# Side-chain replacements in a minibinder against a mobile element protein

The target is a mobile element protein from Gammaproteobacteria: MLLKEIDQLTQKIDQLVAQVKHWRVKSEILTSVPGVGKVLAYTLLSELPELGTLNRKEIAALVGVAPMNRESGNYRGKRTIRGGRPRIRTVMFMAMMSAIQCNPVFKRYYTCLKASGKLHKVALIACMRKLIVILNTMVKNEERWCSKSA

The starting binder has 93 residues: SEEDEAQELTEAEARAIAEHAMPAFQANPELYLELMLELIETTEDPEMRRNLLAIFRQMGRVIAARHARGEVSQAAVDLFIKAARRVRRRFGQ

The two are predicted to dock like this:
Amino acid sequence: MLLKEIDQLTQKIDQLVAQVKHWRVKSEILTSVPGVGKVLAYTLLSELPELGTLNRKEIAALVGVAPMNRESGNYRGKRTIRGGRPRIRTVMFMAMMSAIQCNPVFKRYYTCLKASGKLHKVALIACMRKLIVILNTMVKNEERWCSKSA
Amino acid sequence: SEEDEAQELTEAEARAIAEHAMPAFQANPELYLELMLELIETTEDPEMRRNLLAIFRQMGRVIAARHARGEVSQAAVDLFIKAARRVRRRFGQ
């Protein structure tokens, strides 16, 4: 009786410790990117649990930053609630507005897109697609940001 | 619906995002506001526009509080006021 209770409590404690460790590791990975703060990291952890588990096309589609031949150009409004995650998109836009000024990789990429004639929003969406793909790969591989990668 | 409510930012979340945005805004207020206005004005997703507007309103509150403490220049405040008048004219808020 007592040994069974100890075993059950130990298992529950182990589950809680594992959950906190997963969040800490992912949080450290995400915030290692210049321009990605705690707000974006916590939003992704809580609202995009698929991060690190999907391929590039899937994660971009789930957030709603995939190329335009998708439902967003063709669809009615509210019935297609599953077309991306507007809350995550909003927080990612805000993070990107910081990153294009403080992160050399995104600053260069944004500057190149603008120099090629892209509108601000188009350039930001392309940067957001690049960001979510990078974050997905970093979480999948448990690797922190490397500024030498572009 | 429940899904729509889950997609909206709370006031506390919008405030936290606005606070996080301050270094970028202060580094280049003109560029920051032009990008923010373009996002608000051109997004096709009404839920995303509502969230951006909520953040924008909180930015105004954060900017005013920081200006009162000498942490945001009058020039940056003036640029924000100009942007806020444009938002109000377009969206009535």
């Amino acid at each position: 009786m007592l040994l069974k209770e100890i075993d059950q409590l130990t298992q529950k404690i182990d589950q809680l410790v594992a959950q906190v460790k997963h969040w800490r590791v992912k949080s450290e990975i995400l915030t290692s990117v210049p321009g990605v703060g705690k707000v974006l990291a916590y939003t992704l952890l809580s609202e995009l649990p698929e991060l690190g588990t999907l391929n590039r096309k899937e994660i971009a589609a789930l957030v709603g930053v995939a190329p335009m031949n998708r439902e967003s150009g063709n669809y009615r409004g509210k019935r297609t609630i599953r077309g991306g995650r507007p809350r995550i998109r909003t927080v990612m836009f805000m993070a990107m507005m910081s990153a294009i000024q403080c992160n050399p990789v995104f600053k260069r990429y944004y500057t190149c897109l603008k120099a090629s004639g892209k509108l601000h929003k188009v350039a930001l969406i392309a940067c957001m697609r690049k960001l979510i793909v990078i974050l997905n790969t970093m979480v999948k591989n448990e690797e922190r940001w490397c500024s030498k990668s572009a | 619906s429940e899904e729509d409510e889950a997609q909206e930012l709370t006031e506390a979340e919008a405030r936290a995002i606005a606070e996080h945005a301050m270094p970028a805004f202060q580094a280049n207020p003109e560029l920051y506001l032009e990008l923010m206005l373009e996002l608000i004005e051109t997004t096709e997703d009404p839920e995303m526009r509502r969230n951006l507007l909520a953040i924008f309103r909180q930015m105004g509150r954060v900017i005013a509080a920081r200006h009162a403490r000498g942490e945001v220049s009058q020039a940056a405040v003036d640029l924000f006021i100009k942007a806020a008048r444009r938002v109000r004219r377009r969206f009535g808020q």

The site is mostly helical. Target Thr90, Phe93, Met94 and Met97 form a largely nonpolar middle, flanked by Arg87 and Arg89 at one end and Ser98 and Gln101 at the other. Target Gly35 to Val39 supply one border, and Tyr110, His120 and Lys121 another. The binder meets this surface mainly with helices 2, 3 and 4.

All structures and outcomes here are computed rather than measured, and real binding may differ. Each mutant is compared with the parent, the best design at that point.

1. Glu38Tyr is predicted to destabilize the complex severely. In the parent, this helix 3 glutamate lies against target His120 and Lys121, where a negative charge should be welcome. Tyrosine removes the charge and adds a bulky ring, but the mutant cannot be placed reliably on the target, so either explanation is tentative.

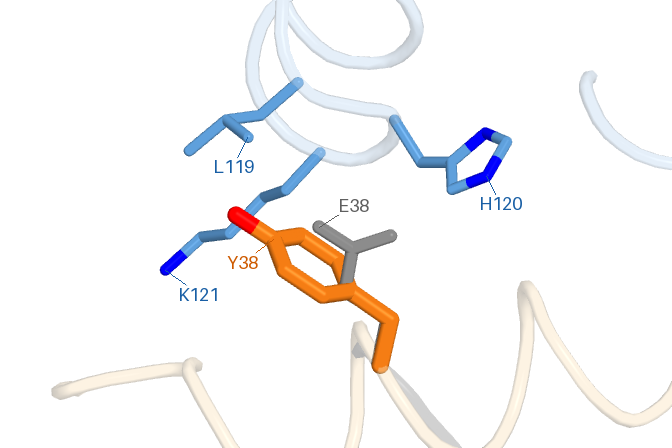
Glu38Tyr laid onto the parent's pose, with the old side chain gray, the new one orange, and target Leu119, His120 and Lys121 blue. In every panel, a dashed line is a polar contact in that particular model; the text counts only contacts that most of the models share.

2. Ala21Val is disfavored by the calculation. The alanine, on helix 2, only grazes target Met94, and the valine mutant has no dependable binding geometry. A branched, nonpolar side chain may fit this spot poorly or suit the helix less well.

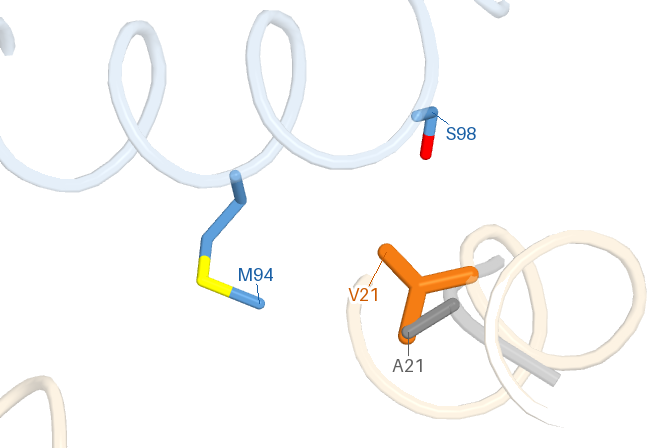
Ala21Val beside target Met94 and Ser98.

3. His20Thr + Ile55Gln underperforms in silico. Binder His20, on helix 2, brushes target Gly35, Gly37 and Ser98, while Ile55 on helix 4 rests on target Met94. Putting a polar amide into that hydrophobic contact is a plausible cost, but the mutant's placement is uncertain and the two replacements cannot be separated.

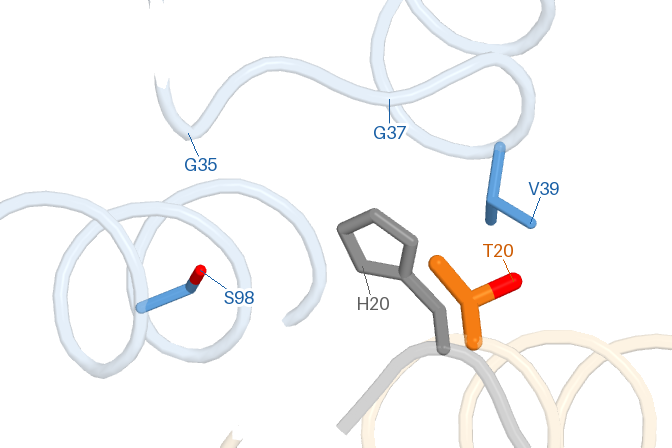
His20Thr with target Gly35, Gly37, Val39 and Ser98.

4. Glu38His is predicted to be deleterious. Again a ring replaces the carboxylate next to target His120 and Lys121, and again no trustworthy arrangement emerges. Together with the tyrosine result, this suggests a preference for an acidic, flexible side chain here.

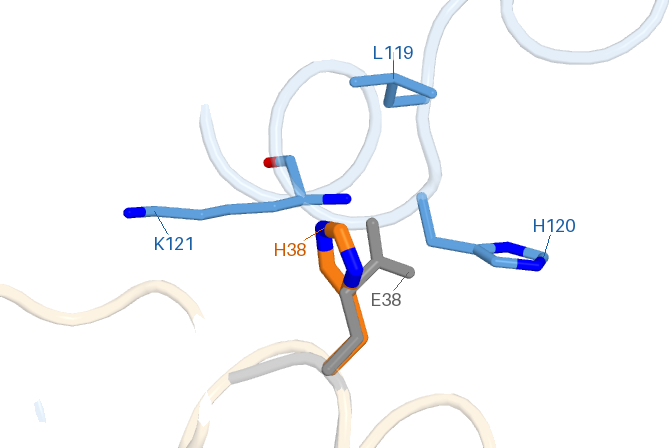
Glu38His laid onto the parent's pose, near target Leu119, His120 and Lys121.

5. Gln7Val + Ala27Leu is predicted to be neutral. On helix 1, valine trades the glutamine's hydrogen bond to the backbone of target Arg87 for packing against neighboring Pro86. On helix 2, leucine settles against target Gln101, which alanine hardly reaches. The changes may cancel or may each matter little, and the starting design remains the parent.

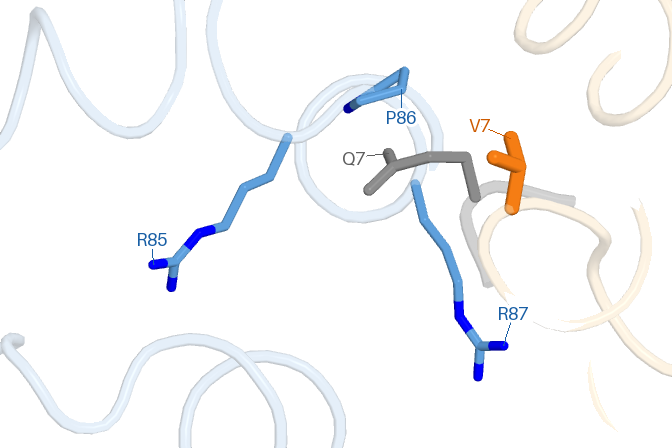
Gln7Val beside target Arg85, Pro86 and Arg87.

6. Ala21Asn is predicted to stabilize the complex greatly and becomes the parent. A marginal contact with target Met94 turns into a hydrogen bond to its backbone. Neither alanine nor valine has a side chain that can do this, which probably explains the preference. Nearby, binder His20 now packs against target Gly35 and Gly37, while binder Ala24 exchanges its contact with target Ser98 and its backbone hydrogen bond to Gln101 for packing against that glutamine.

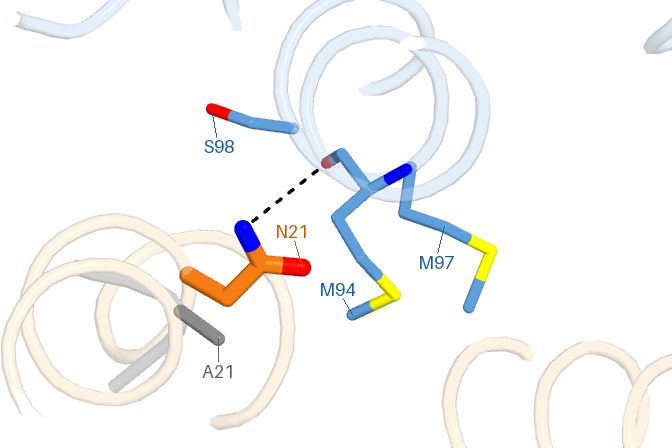
Ala21Asn with target Met94, Met97 and Ser98.

7. Leu35Ile outperforms the parent in silico and is carried forward. Both isomers reach from helix 3 to target Met97 and His120, so the visible differences lie elsewhere. Binder Glu38 gains hydrogen bonds to the backbone of target His120 and Lys121, and the backbone of binder Thr42 bonds to the same lysine, although binder His20 loses its packing against the two glycines. The altered branching may let helix 3 seat better.

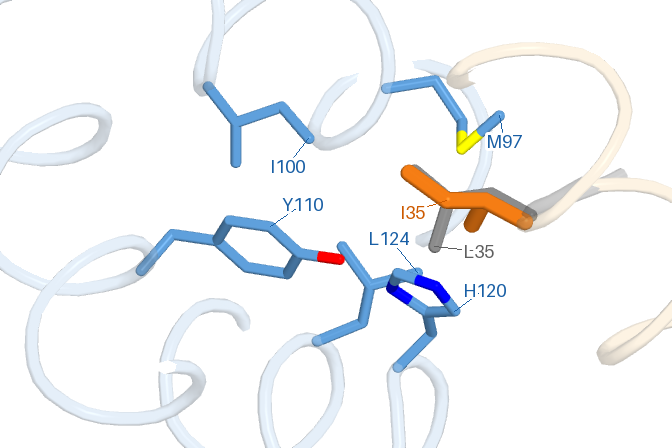
Leu35Ile among target Met97, Ile100, Tyr110, His120 and Leu124.

8. The calculation disfavors Ala24Gln + Asn28Gln. Binder Gln24 keeps the alanine's contacts with target Gln101 and adds packing and a hydrogen bond to target Ser98. Binder Gln28, in the loop after helix 2, turns a faint contact with Gln101 into a hydrogen bond. These gains do not explain the result; perhaps they fail to repay the cost of ordering and desolvating two long side chains.

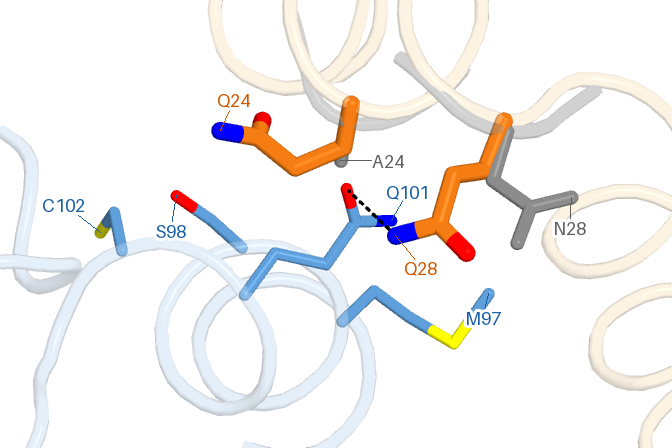
Ala24Gln + Asn28Gln with target Met97, Ser98, Gln101 and Cys102.

9. Asn21Ala, a reversion, is predicted to destabilize the complex. The hydrogen bond to the backbone of target Met94 disappears, as does one from binder His20 to the backbone of target Gly35. New packing elsewhere, including binder Asn51 against target Thr90, apparently does not compensate. This supports a role for the amide, and Asn21 stays.

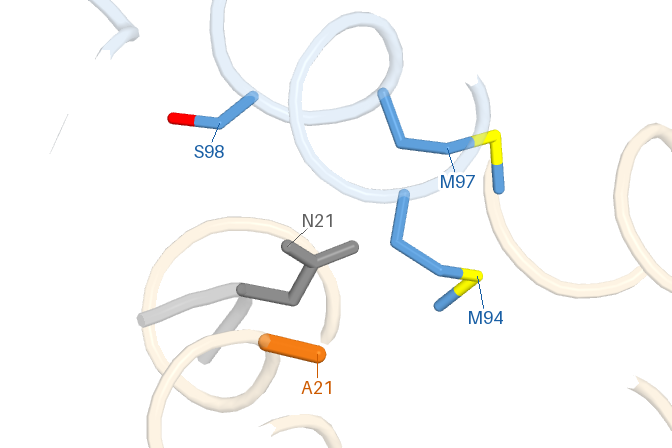
Asn21Ala beside target Met94, Met97 and Ser98.

10. Glu13Asp + Glu38Tyr underperforms in silico. On helix 2, the shorter acid keeps the salt bridge to target Arg87 and adds contact with target Val39. Binder Tyr38 lies against target His120 and Lys121 but lacks the glutamate's hydrogen bonds to their backbone. Given mutant 1, that loss is the likelier cause, though the aspartate may contribute.

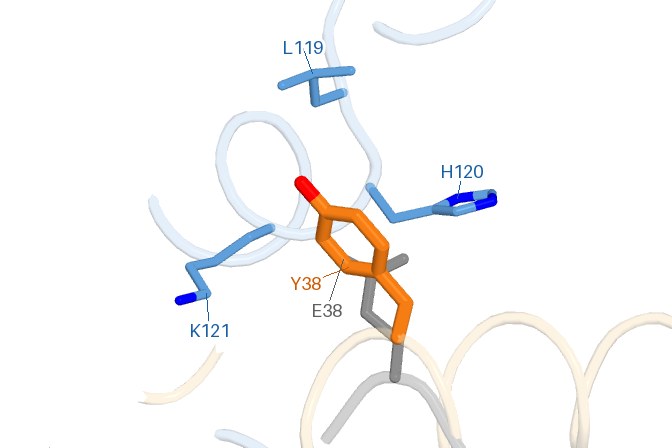
Glu38Tyr with target Leu119, His120 and Lys121.

11. Glu13Gln + Tyr32Ile is predicted to be deleterious. The neutral glutamine reduces the salt bridge with target Arg87 to a hydrogen bond. On helix 3, isoleucine still touches target Met97, but without the aromatic face that often pairs well with methionine sulfur. Either loss could be responsible.

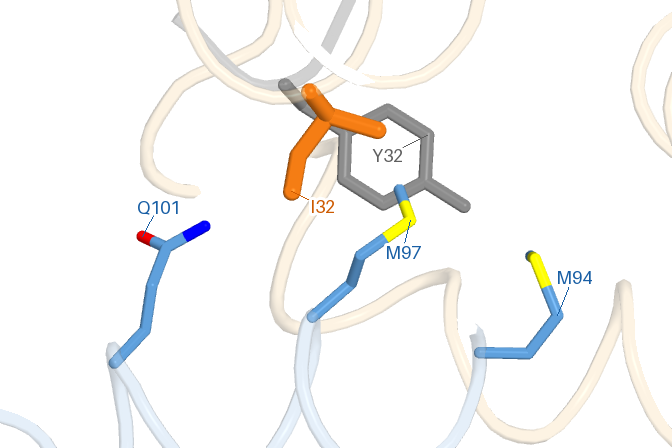
Tyr32Ile near target Met94, Met97 and Gln101.

12. Gln7Asp is neither favored nor disfavored by the calculation, and the parent stands. In this parent the glutamine only skims target Arg87, and aspartate makes similarly light contact with target Gly83, Gly84 and Arg87. No salt bridge appears, and as in mutant 5 the position looks peripheral.

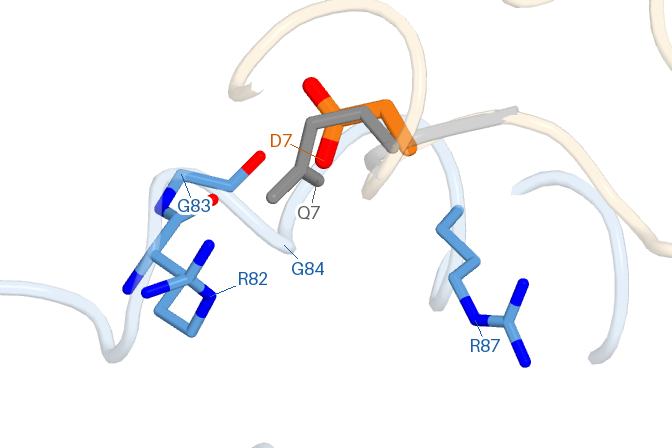
Gln7Asp with target Arg82, Gly83, Gly84 and Arg87.

13. Ala16Lys + Ile35Tyr is strongly disfavored by the calculation. Lysine on helix 2 makes fuller contact with target Val39 than alanine does. Tyrosine retains the isoleucine's partners, reaches target Ile100 and hydrogen-bonds to target Tyr110. However, binder Glu34 loses its hydrogen bond and packing with target His120, and binder Ala24 its packing with target Gln101. The ring may crowd helix 3, or the lysine's charge may suit this basic target poorly.

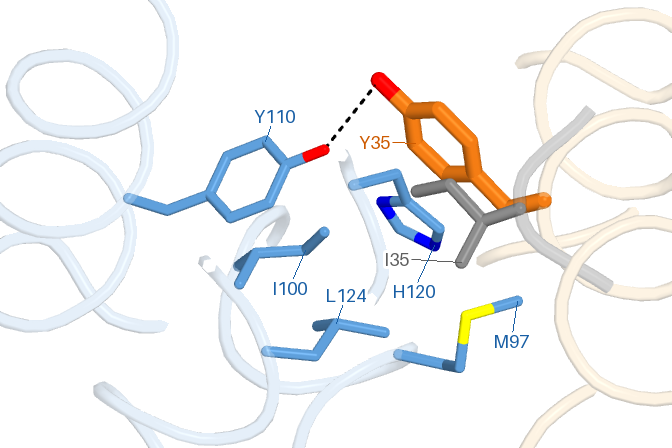
Ile35Tyr among target Met97, Ile100, Tyr110, His120 and Leu124.

14. Ala24Thr + Glu44Asp is predicted to destabilize the complex. Threonine preserves the contacts with target Gln101 and adds one with target Ser98, while binder loop residue 44 makes no lasting target contact in either form. The contacts offer no clear cause. Threonine's lower helix propensity or an altered loop might account for it.

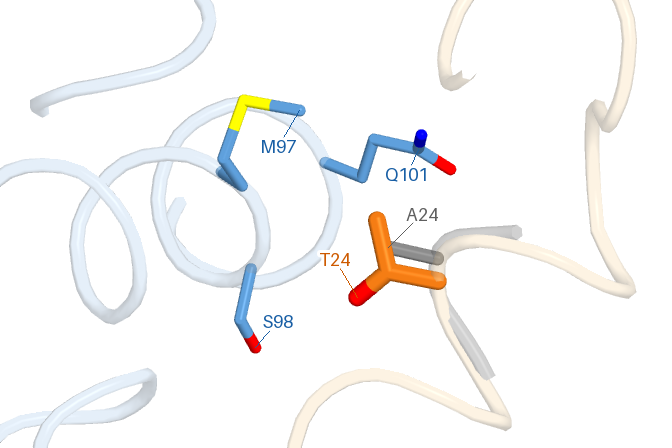
Ala24Thr beside target Met97, Ser98 and Gln101.

15. Leu31Tyr + Leu52Phe is predicted to be beneficial, and both replacements are kept. On helix 3, Leu31 scarcely reaches target His120, whereas tyrosine lies against both it and target Tyr110. On helix 4, phenylalanine extends the leucine's contact with target Thr90 to Phe93 and Met94. Binder Ala27 and Ile35 also gain packing against target Gln101 and Tyr110, respectively. Both rings plausibly cover surface that leucine leaves open, but their separate contributions are unknown.

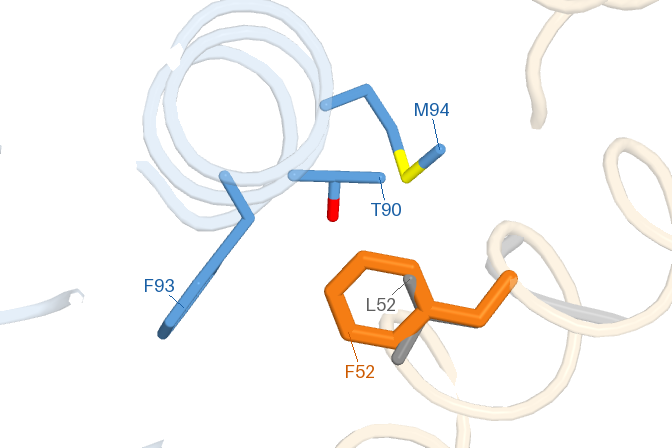
Leu52Phe with target Thr90, Phe93 and Met94.

The best design carries Ala21Asn + Leu31Tyr + Leu35Ile + Leu52Phe. It far outperforms the start in silico, and its interface is predicted with confidence.

Its sequence is: SEEDEAQELTEAEARAIAEHNMPAFQANPEYYLEIMLELIETTEDPEMRRNFLAIFRQMGRVIAARHARGEVSQAAVDLFIKAARRVRRRFGQ

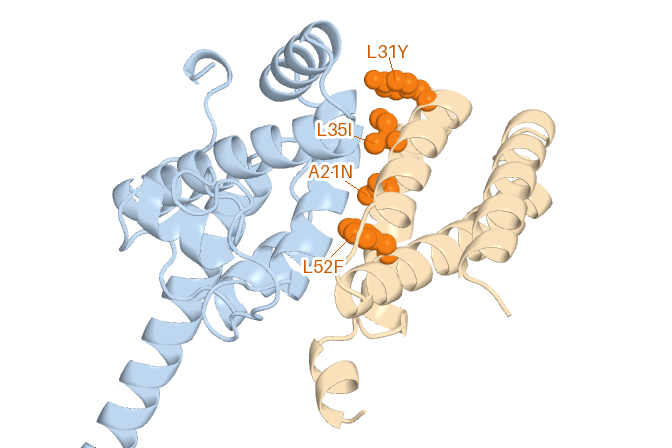
The final complex, with the target pale blue, the binder pale orange, and side chains that differ from the start as orange spheres.

Against this target, the predictions favor a hydrophobic center with well-placed polar anchors. Binder Ile17, Tyr32, Ile35, Met36, Leu39, Met48, Phe52 and Ile55 cover the patch around target Phe93, Met94 and Met97. Isoleucine is preferred to leucine at binder position 35, and aromatic rings at 31 and 52 are favored as a pair. The best-supported anchors are a short amide at binder position 21, bonded to the backbone of target Met94, and glutamate at 38, bonded to the backbone of target His120 and Lys121. An acid at binder position 13, facing target Arg87, also looks worth keeping, while position 7 seems tolerant.

On the binder, the predictions argue against rings at 38 and against alanine or valine at 21. Less firmly, because these come from paired replacements, they disfavor larger residues at 24, tyrosine at 35 and glutamine at 55. Extra contacts alone are a poor guide, since several mutants add them and still underperform in silico.